Biochemist: A lone phenylalanine, the site's only aromatic residue, sits among isoleucines on this HPr family phosphocarrier protein from the Bacillus cereus group. The designed partner is a 92-residue minibinder.

Target: MQRIEINIHTTNGLHVRAAATLIAKLNTTIKDTRILKKIFILYKGKKSPIMSLLSIASFKIKKGDKFIIQFEEKVS

Starting binder: MSNIELRLVILEIAIDVLNDDGGVSILQIIDVVVKEFMDYISPKARKRVRRLVRKVKKTGSKKARKKVIRFLKRNARKKGVNFDDIYAALMQ

Here is the predicted structure of the unmutated complex.
């Protein structure tokens, strides 16, 4: 299990457009949906699949906050 | 994809999003938004949504984008959605 800590500095935080941009870039770059399904965002005790737009946007992560992207290592 | 490659890809994408330049088109954003609702729309209504999205892809117009949002608001059986946030995301 791997974790990346992300500091957010965008003016509006991780709002719907930023979340949709993140999801769009993941879809473009990672073609294996099995990998995408195992990527999660963690924020203040909440956990969401990274590909769930409205769930992520509901976290209301704001400028100056931190969140974690958690993903599984290599699928054998 | 190796663990190192996956970690670097995720980090690169997160950095791009955090710099507000994003690098994605409104057409990619609308695809993400629409996919969120597909499981909450009847099969017949899904055909209509796809047609409306094709209009957005052909014209790029704000009028066409508004039609997609209005249709989702009226036809998706998904509660607790803040459509003001969706409008803001698609109408910029």
């Amino acid at each position: 299990m791997q974790r990346i800590e992300i500091n957010i500095h965008t003016t509006n935080g991780l709002h719907v457009r930023a979340a949709a941009t993140l999801i769009a870039k993941l879809n473009t770059t990672i073609k294996d949906t099995r990998i995408l399904k195992k990527i999660f965002i963690l924020y203040k005790g909440k956990k969401s699949p990274i590909m769930s737009l409205l769930s992520i946007a509901s976290f209301k992560i704001k400028k100056g906050d931190k969140f974690i992207i958690q993903f599984e290592e290599k699928v054998s | 994809m190796s663990n190192i490659e996956l970690r670097l890809v995720i980090l690169e994408i997160a950095i791009d999003v955090l710099n507000d330049d994003g690098g994605v088109s409104i057409l990619q954003i609308i695809d993400v938004v629409v996919k969120e609702f597909m499981d909450y729309i009847s099969p017949k209504a899904r055909k209509r949504v796809r047609r409306l999205v094709r209009k957005v892809k052909k014209t790029g117009s704000k009028k066409a984008r508004k039609k997609v949002i209005r249709f989702l608001k009226r036809n998706a059986r998904k509660k607790g959605v803040n459509f003001d946030d969706i409008y803001a995301a698609l109408m910029q």

How do they fit together?

Structural biologist: Binder helix 1 lies against that phenylalanine, F71, and nearby strands and helices, while helix 2 reaches target L53 and L54. All structures and effects here are computed by comparing predicted complexes, not measured.

Biochemist: Binder N3, early in helix 1, rests against target E73 and K74 and hydrogen-bonds to the K74 backbone. What does N3Y do?

Structural biologist: It is predicted to be neutral. Tyrosine lies against target Q2 and E73 and gives up K74, apparently an even trade.

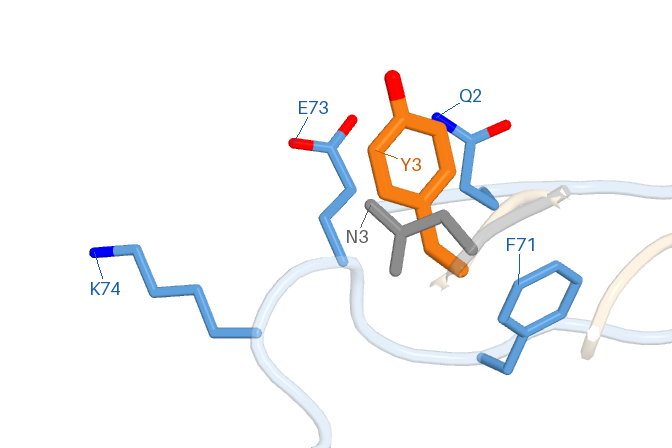
N3Y near target Q2, F71, E73 and K74, with the old side chain gray, the new one orange and target residues blue. These views use one predicted model apiece and draw its polar contacts as dashes; a bond that most other predictions lack is treated as absent in the text.

Biochemist: At the other end of that helix, N19 grazes target T10. What about N19D?

Structural biologist: Predicted binding is about the same. Aspartate makes no lasting contact, though binder E36 gains a hydrogen bond to the target's L54 backbone. The original touch probably contributes little.

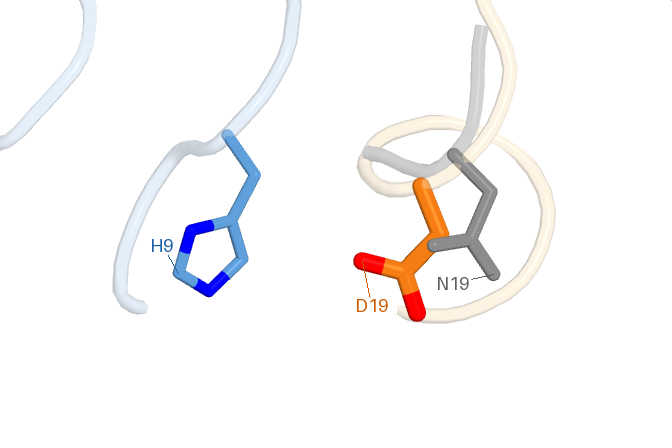
N19D beside target H9.

Biochemist: Back at N3, with its hold on target E73 and K74, what happens with N3S?

Structural biologist: This mutant is also predicted to be neutral. Serine keeps only E73. Since both large and small replacements do without the K74 hydrogen bond, it seems dispensable.

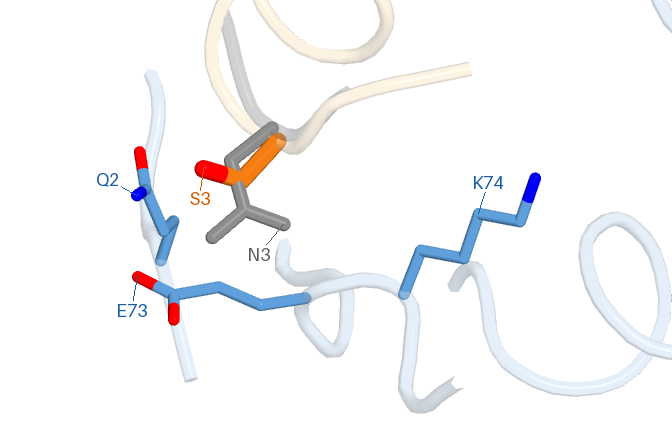
N3S with target Q2, E73 and K74.

Biochemist: E36 in helix 2 leans on target L53 and L54 and hydrogen-bonds to the L53 backbone. How does E36K fare?

Structural biologist: It is predicted to destabilize the complex severely, and the binder can no longer be placed reliably. A carboxylate can accept a hydrogen bond from a backbone amide, whereas lysine's side chain only donates, which may explain the loss.

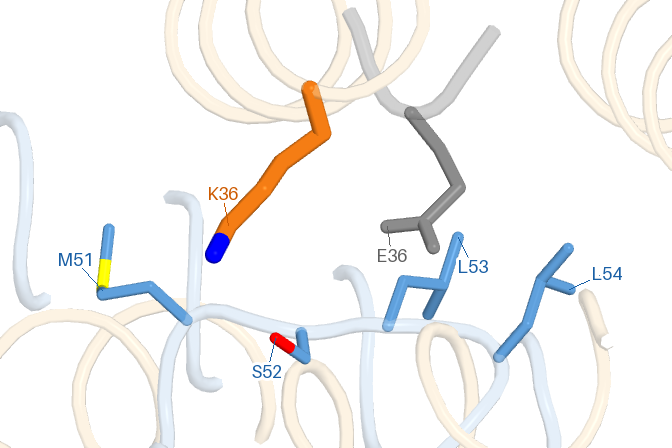
E36K laid onto the earlier design's pose, with target M51, S52, L53 and L54.

Biochemist: D85, in helix 5, only brushes target V16. And D85N?

Structural biologist: Predicted binding is weaker, with no dependable arrangement of the chains. Asparagine keeps the shape but drops the charge, so charge may matter here.

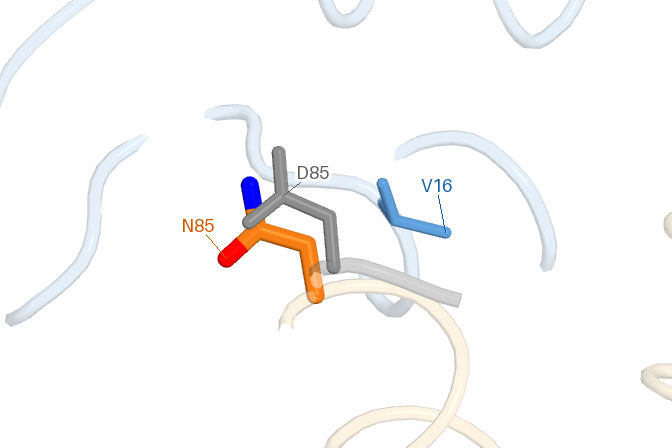
D85N next to target V16.

Biochemist: D20, in the loop after helix 1, has no consistent contact with the target. What does D20E give?

Structural biologist: The replacement is predicted to be deleterious, leaving the binder's position uncertain. Contacts don't explain this. Perhaps the shorter aspartate helps shape the loop.

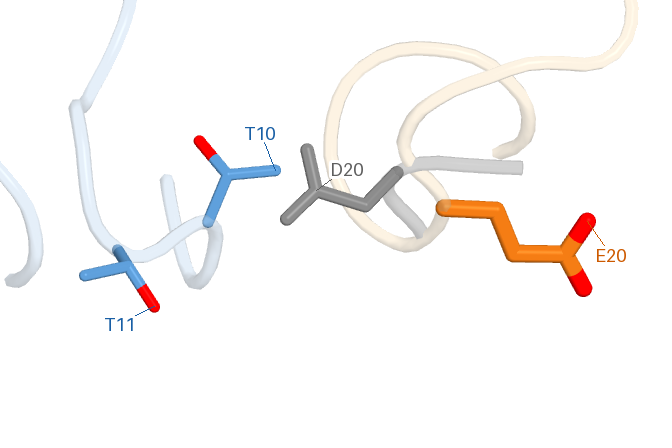
D20E near target T10 and T11.

Biochemist: V9 in helix 1 sits against target T29 and I30. What follows from V9A?

Structural biologist: Weaker predicted binding. Alanine loses I30 and hardly reaches T29, so valine's extra methyl groups probably supply useful nonpolar packing.

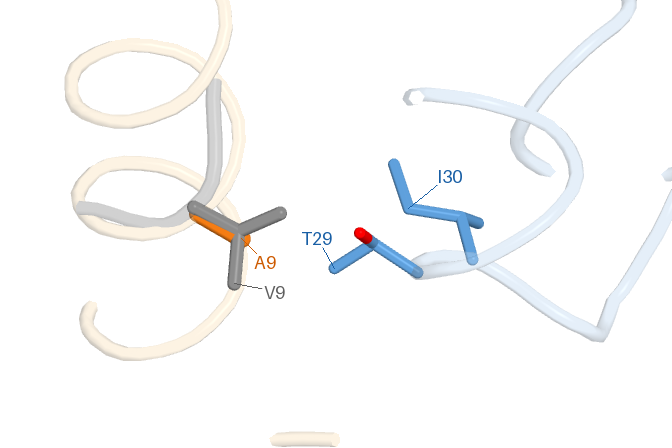
V9A with target T29 and I30.

Biochemist: What if D85, at the edge of target V16, becomes arginine, D85R?

Structural biologist: That is predicted to destabilize the complex, and no convincing placement emerges. Like asparagine, arginine removes the negative charge, which could be the shared cause.

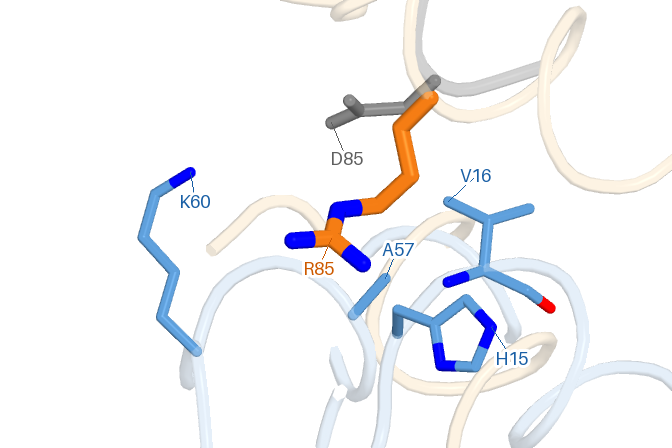
D85R laid onto the earlier design's pose, with target H15, V16, A57 and K60.

Biochemist: The binder's terminal Q92 just skims target R17. How about Q92L?

Structural biologist: Predicted binding hardly changes. Leucine settles against R17, but packing at a chain end may be too mobile to add much.

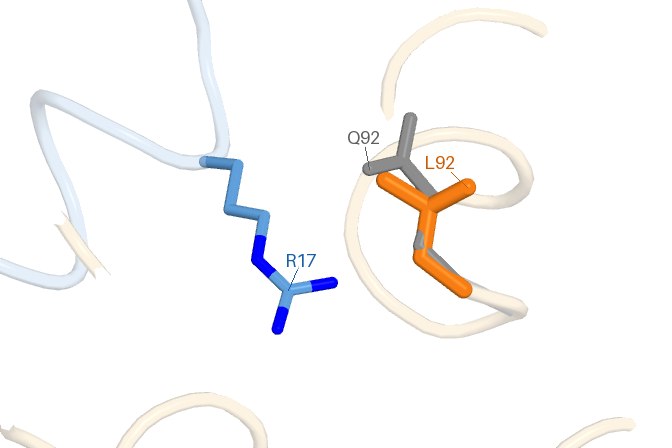
Q92L beside target R17.

Biochemist: A14 in helix 1 touches I6 on a target strand. What does A14V do?

Structural biologist: It is predicted to be strongly beneficial, and this mutant becomes the best design so far. Valine still touches I6, while binder L18 loses its contact there. With no new partner to explain the gain, I infer that the larger side chain fills this hydrophobic spot more snugly.

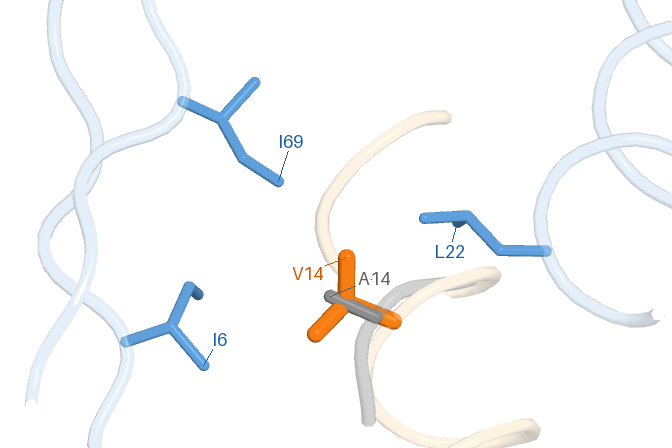
A14V among target I6, L22 and I69.

Biochemist: With A14V carried forward, D85 lightly touches target V16 and K60. What about D85V?

Structural biologist: Predicted binding is much weaker, and the binder has no trustworthy position. Valine might seem to suit V16, but it forfeits any attraction to the positive K60.

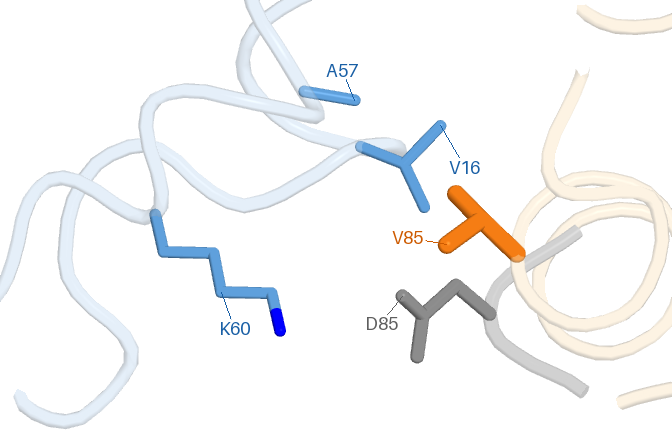
D85V with target V16, A57 and K60.

Biochemist: And D85I, a longer side chain by the same two target residues?

Structural biologist: It is predicted to be strongly deleterious, again without a reliable placement. Every replacement tried here removes the carboxylate, so I suspect a favorable charge near K60, although no salt bridge appears. Aspartate could also be supporting the binder's own fold.

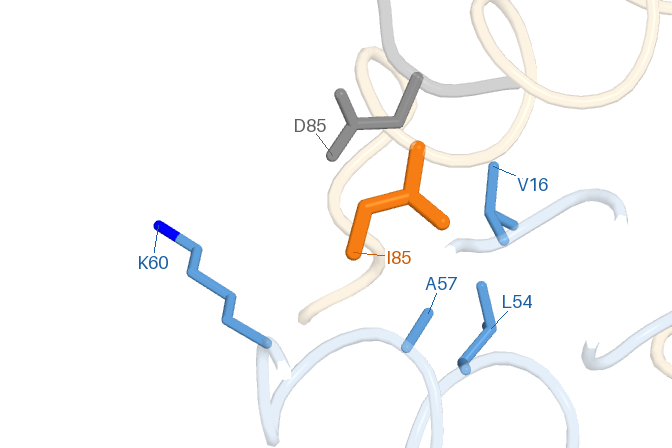
D85I with target V16, L54, A57 and K60.

Biochemist: V33 in helix 2 rests on target L53. What is the effect of V33I?

Structural biologist: It is predicted to be neutral. Isoleucine keeps L53, binder I29 picks up target R17, and binder E36 adds a hydrogen bond to the L54 backbone. Either branched side chain seems to cover L53 adequately.

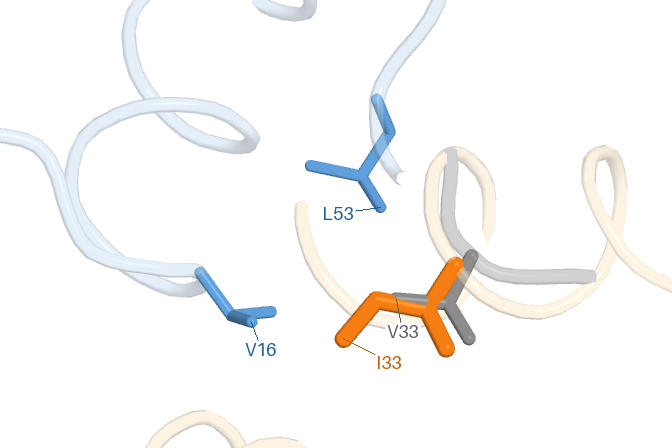
V33I near target V16 and L53.

Biochemist: R7 in helix 1 hydrogen-bonds to the backbone of target R3 and lies across target I4 and F71. How does R7V compare?

Structural biologist: Predicted binding stays level with the best design so far. Valine loses the hydrogen bond but contacts target Q2, I4 and F71. Binder I10 gains target I30 as V9 loses it, and binder V14 reaches target I69. Nonpolar contact, which arginine's stem also provides, may be what counts.

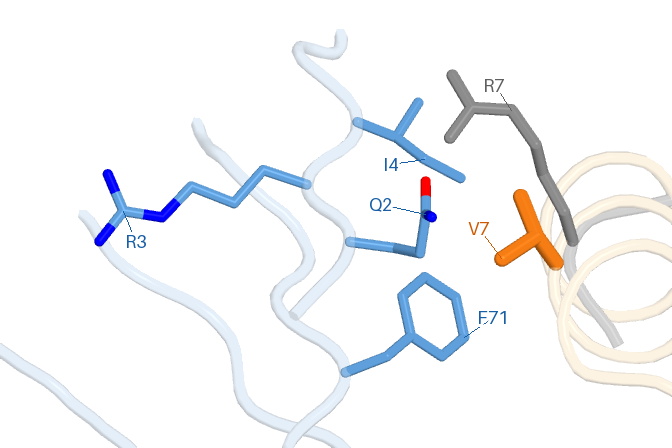
R7V with target Q2, R3, I4 and F71.

Biochemist: G23, in the loop between helices 1 and 2, makes glancing contact with target K25. What about G23I?

Structural biologist: A large destabilization of the complex is predicted, with no credible docked arrangement. Glycine allows backbone angles that isoleucine resists, so the loop may be distorted, or simply crowded.

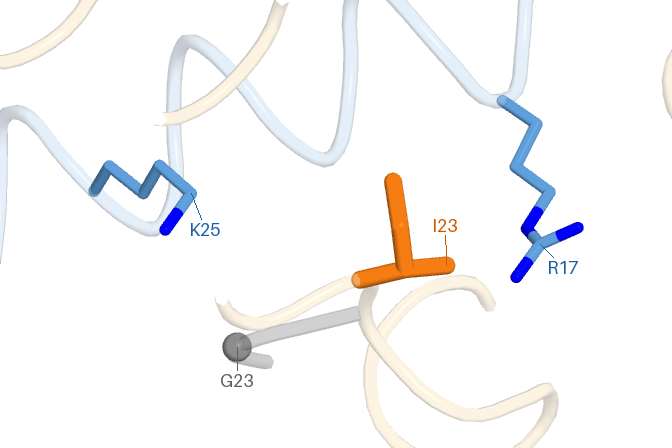
G23I laid onto the earlier design's pose, with target R17 and K25.

Biochemist: V17 in helix 1 nestles against A18, T21, L22 and K25 of a target helix. And V17T?

Structural biologist: The replacement is predicted to be neutral. Threonine holds T21 and L22 while letting go of A18 and K25. Its valine-like shape probably preserves enough of the fit.

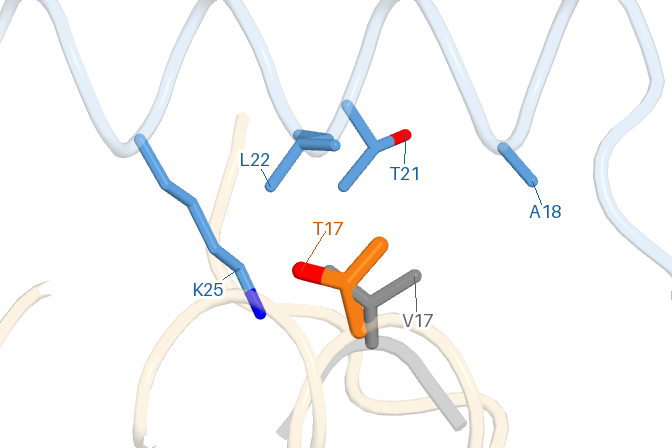
V17T against target A18, T21, L22 and K25.

Biochemist: In the best design so far, loop residue G22 has no persistent target contact. What does G22A do?

Structural biologist: Predicted binding is much stronger, so this replacement is kept. The backbone of A22 hydrogen-bonds to target K25, as glycine's did in the starting design. Alanine may restrict the loop to a shape that favors this bond.

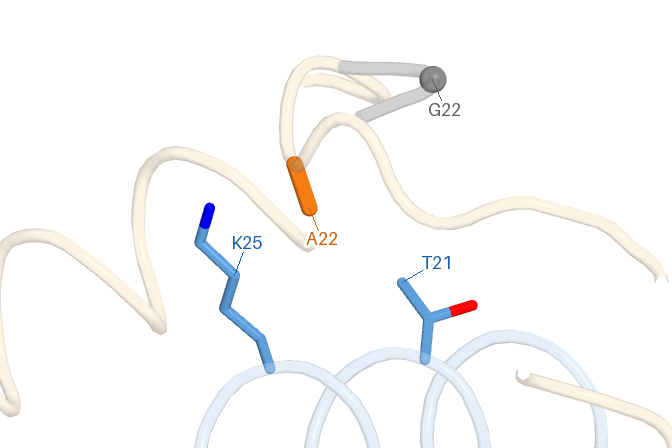
G22A with target T21 and K25, the old binder laid onto the new pose.

Biochemist: Which design comes out best overall?

Structural biologist: A14V/G22A, with a confidently modelled interface and much stronger predicted binding than the start.

Final binder: MSNIELRLVILEIVIDVLNDDAGVSILQIIDVVVKEFMDYISPKARKRVRRLVRKVKKTGSKKARKKVIRFLKRNARKKGVNFDDIYAALMQ

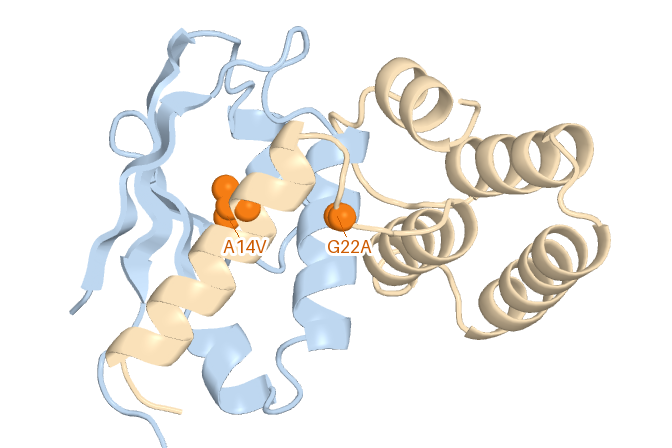
The whole final complex, with the target pale blue, the binder pale orange and the side chains that differ from the start as orange spheres.

Biochemist: So what does this target want from a binder?

Structural biologist: The predictions favor a hydrophobic face on helix 1. Binder L6 and I10 cover target F71 and nearby isoleucines, and I13 lies on target K25, L26 and T29, though none of those binder residues was varied. Valine is favored over alanine at both 9 and 14, facing target I30 and I6. In the following loop, the predictions prefer aspartate at 20, alanine at 22 with its backbone bonded to target K25, and glycine at 23.

On helix 2, they favor a branched nonpolar residue at 33 and glutamate at 36, against target L53 and its backbone, and on helix 5, aspartate at 85. Binder positions 3, 7, 17, 19 and 92 tolerate the replacements tried. They argue against reversing the charge at 36, removing it at 85, shrinking 9, lengthening 20 or putting a bulky branched residue at 23, even though some of these residues hardly meet the target.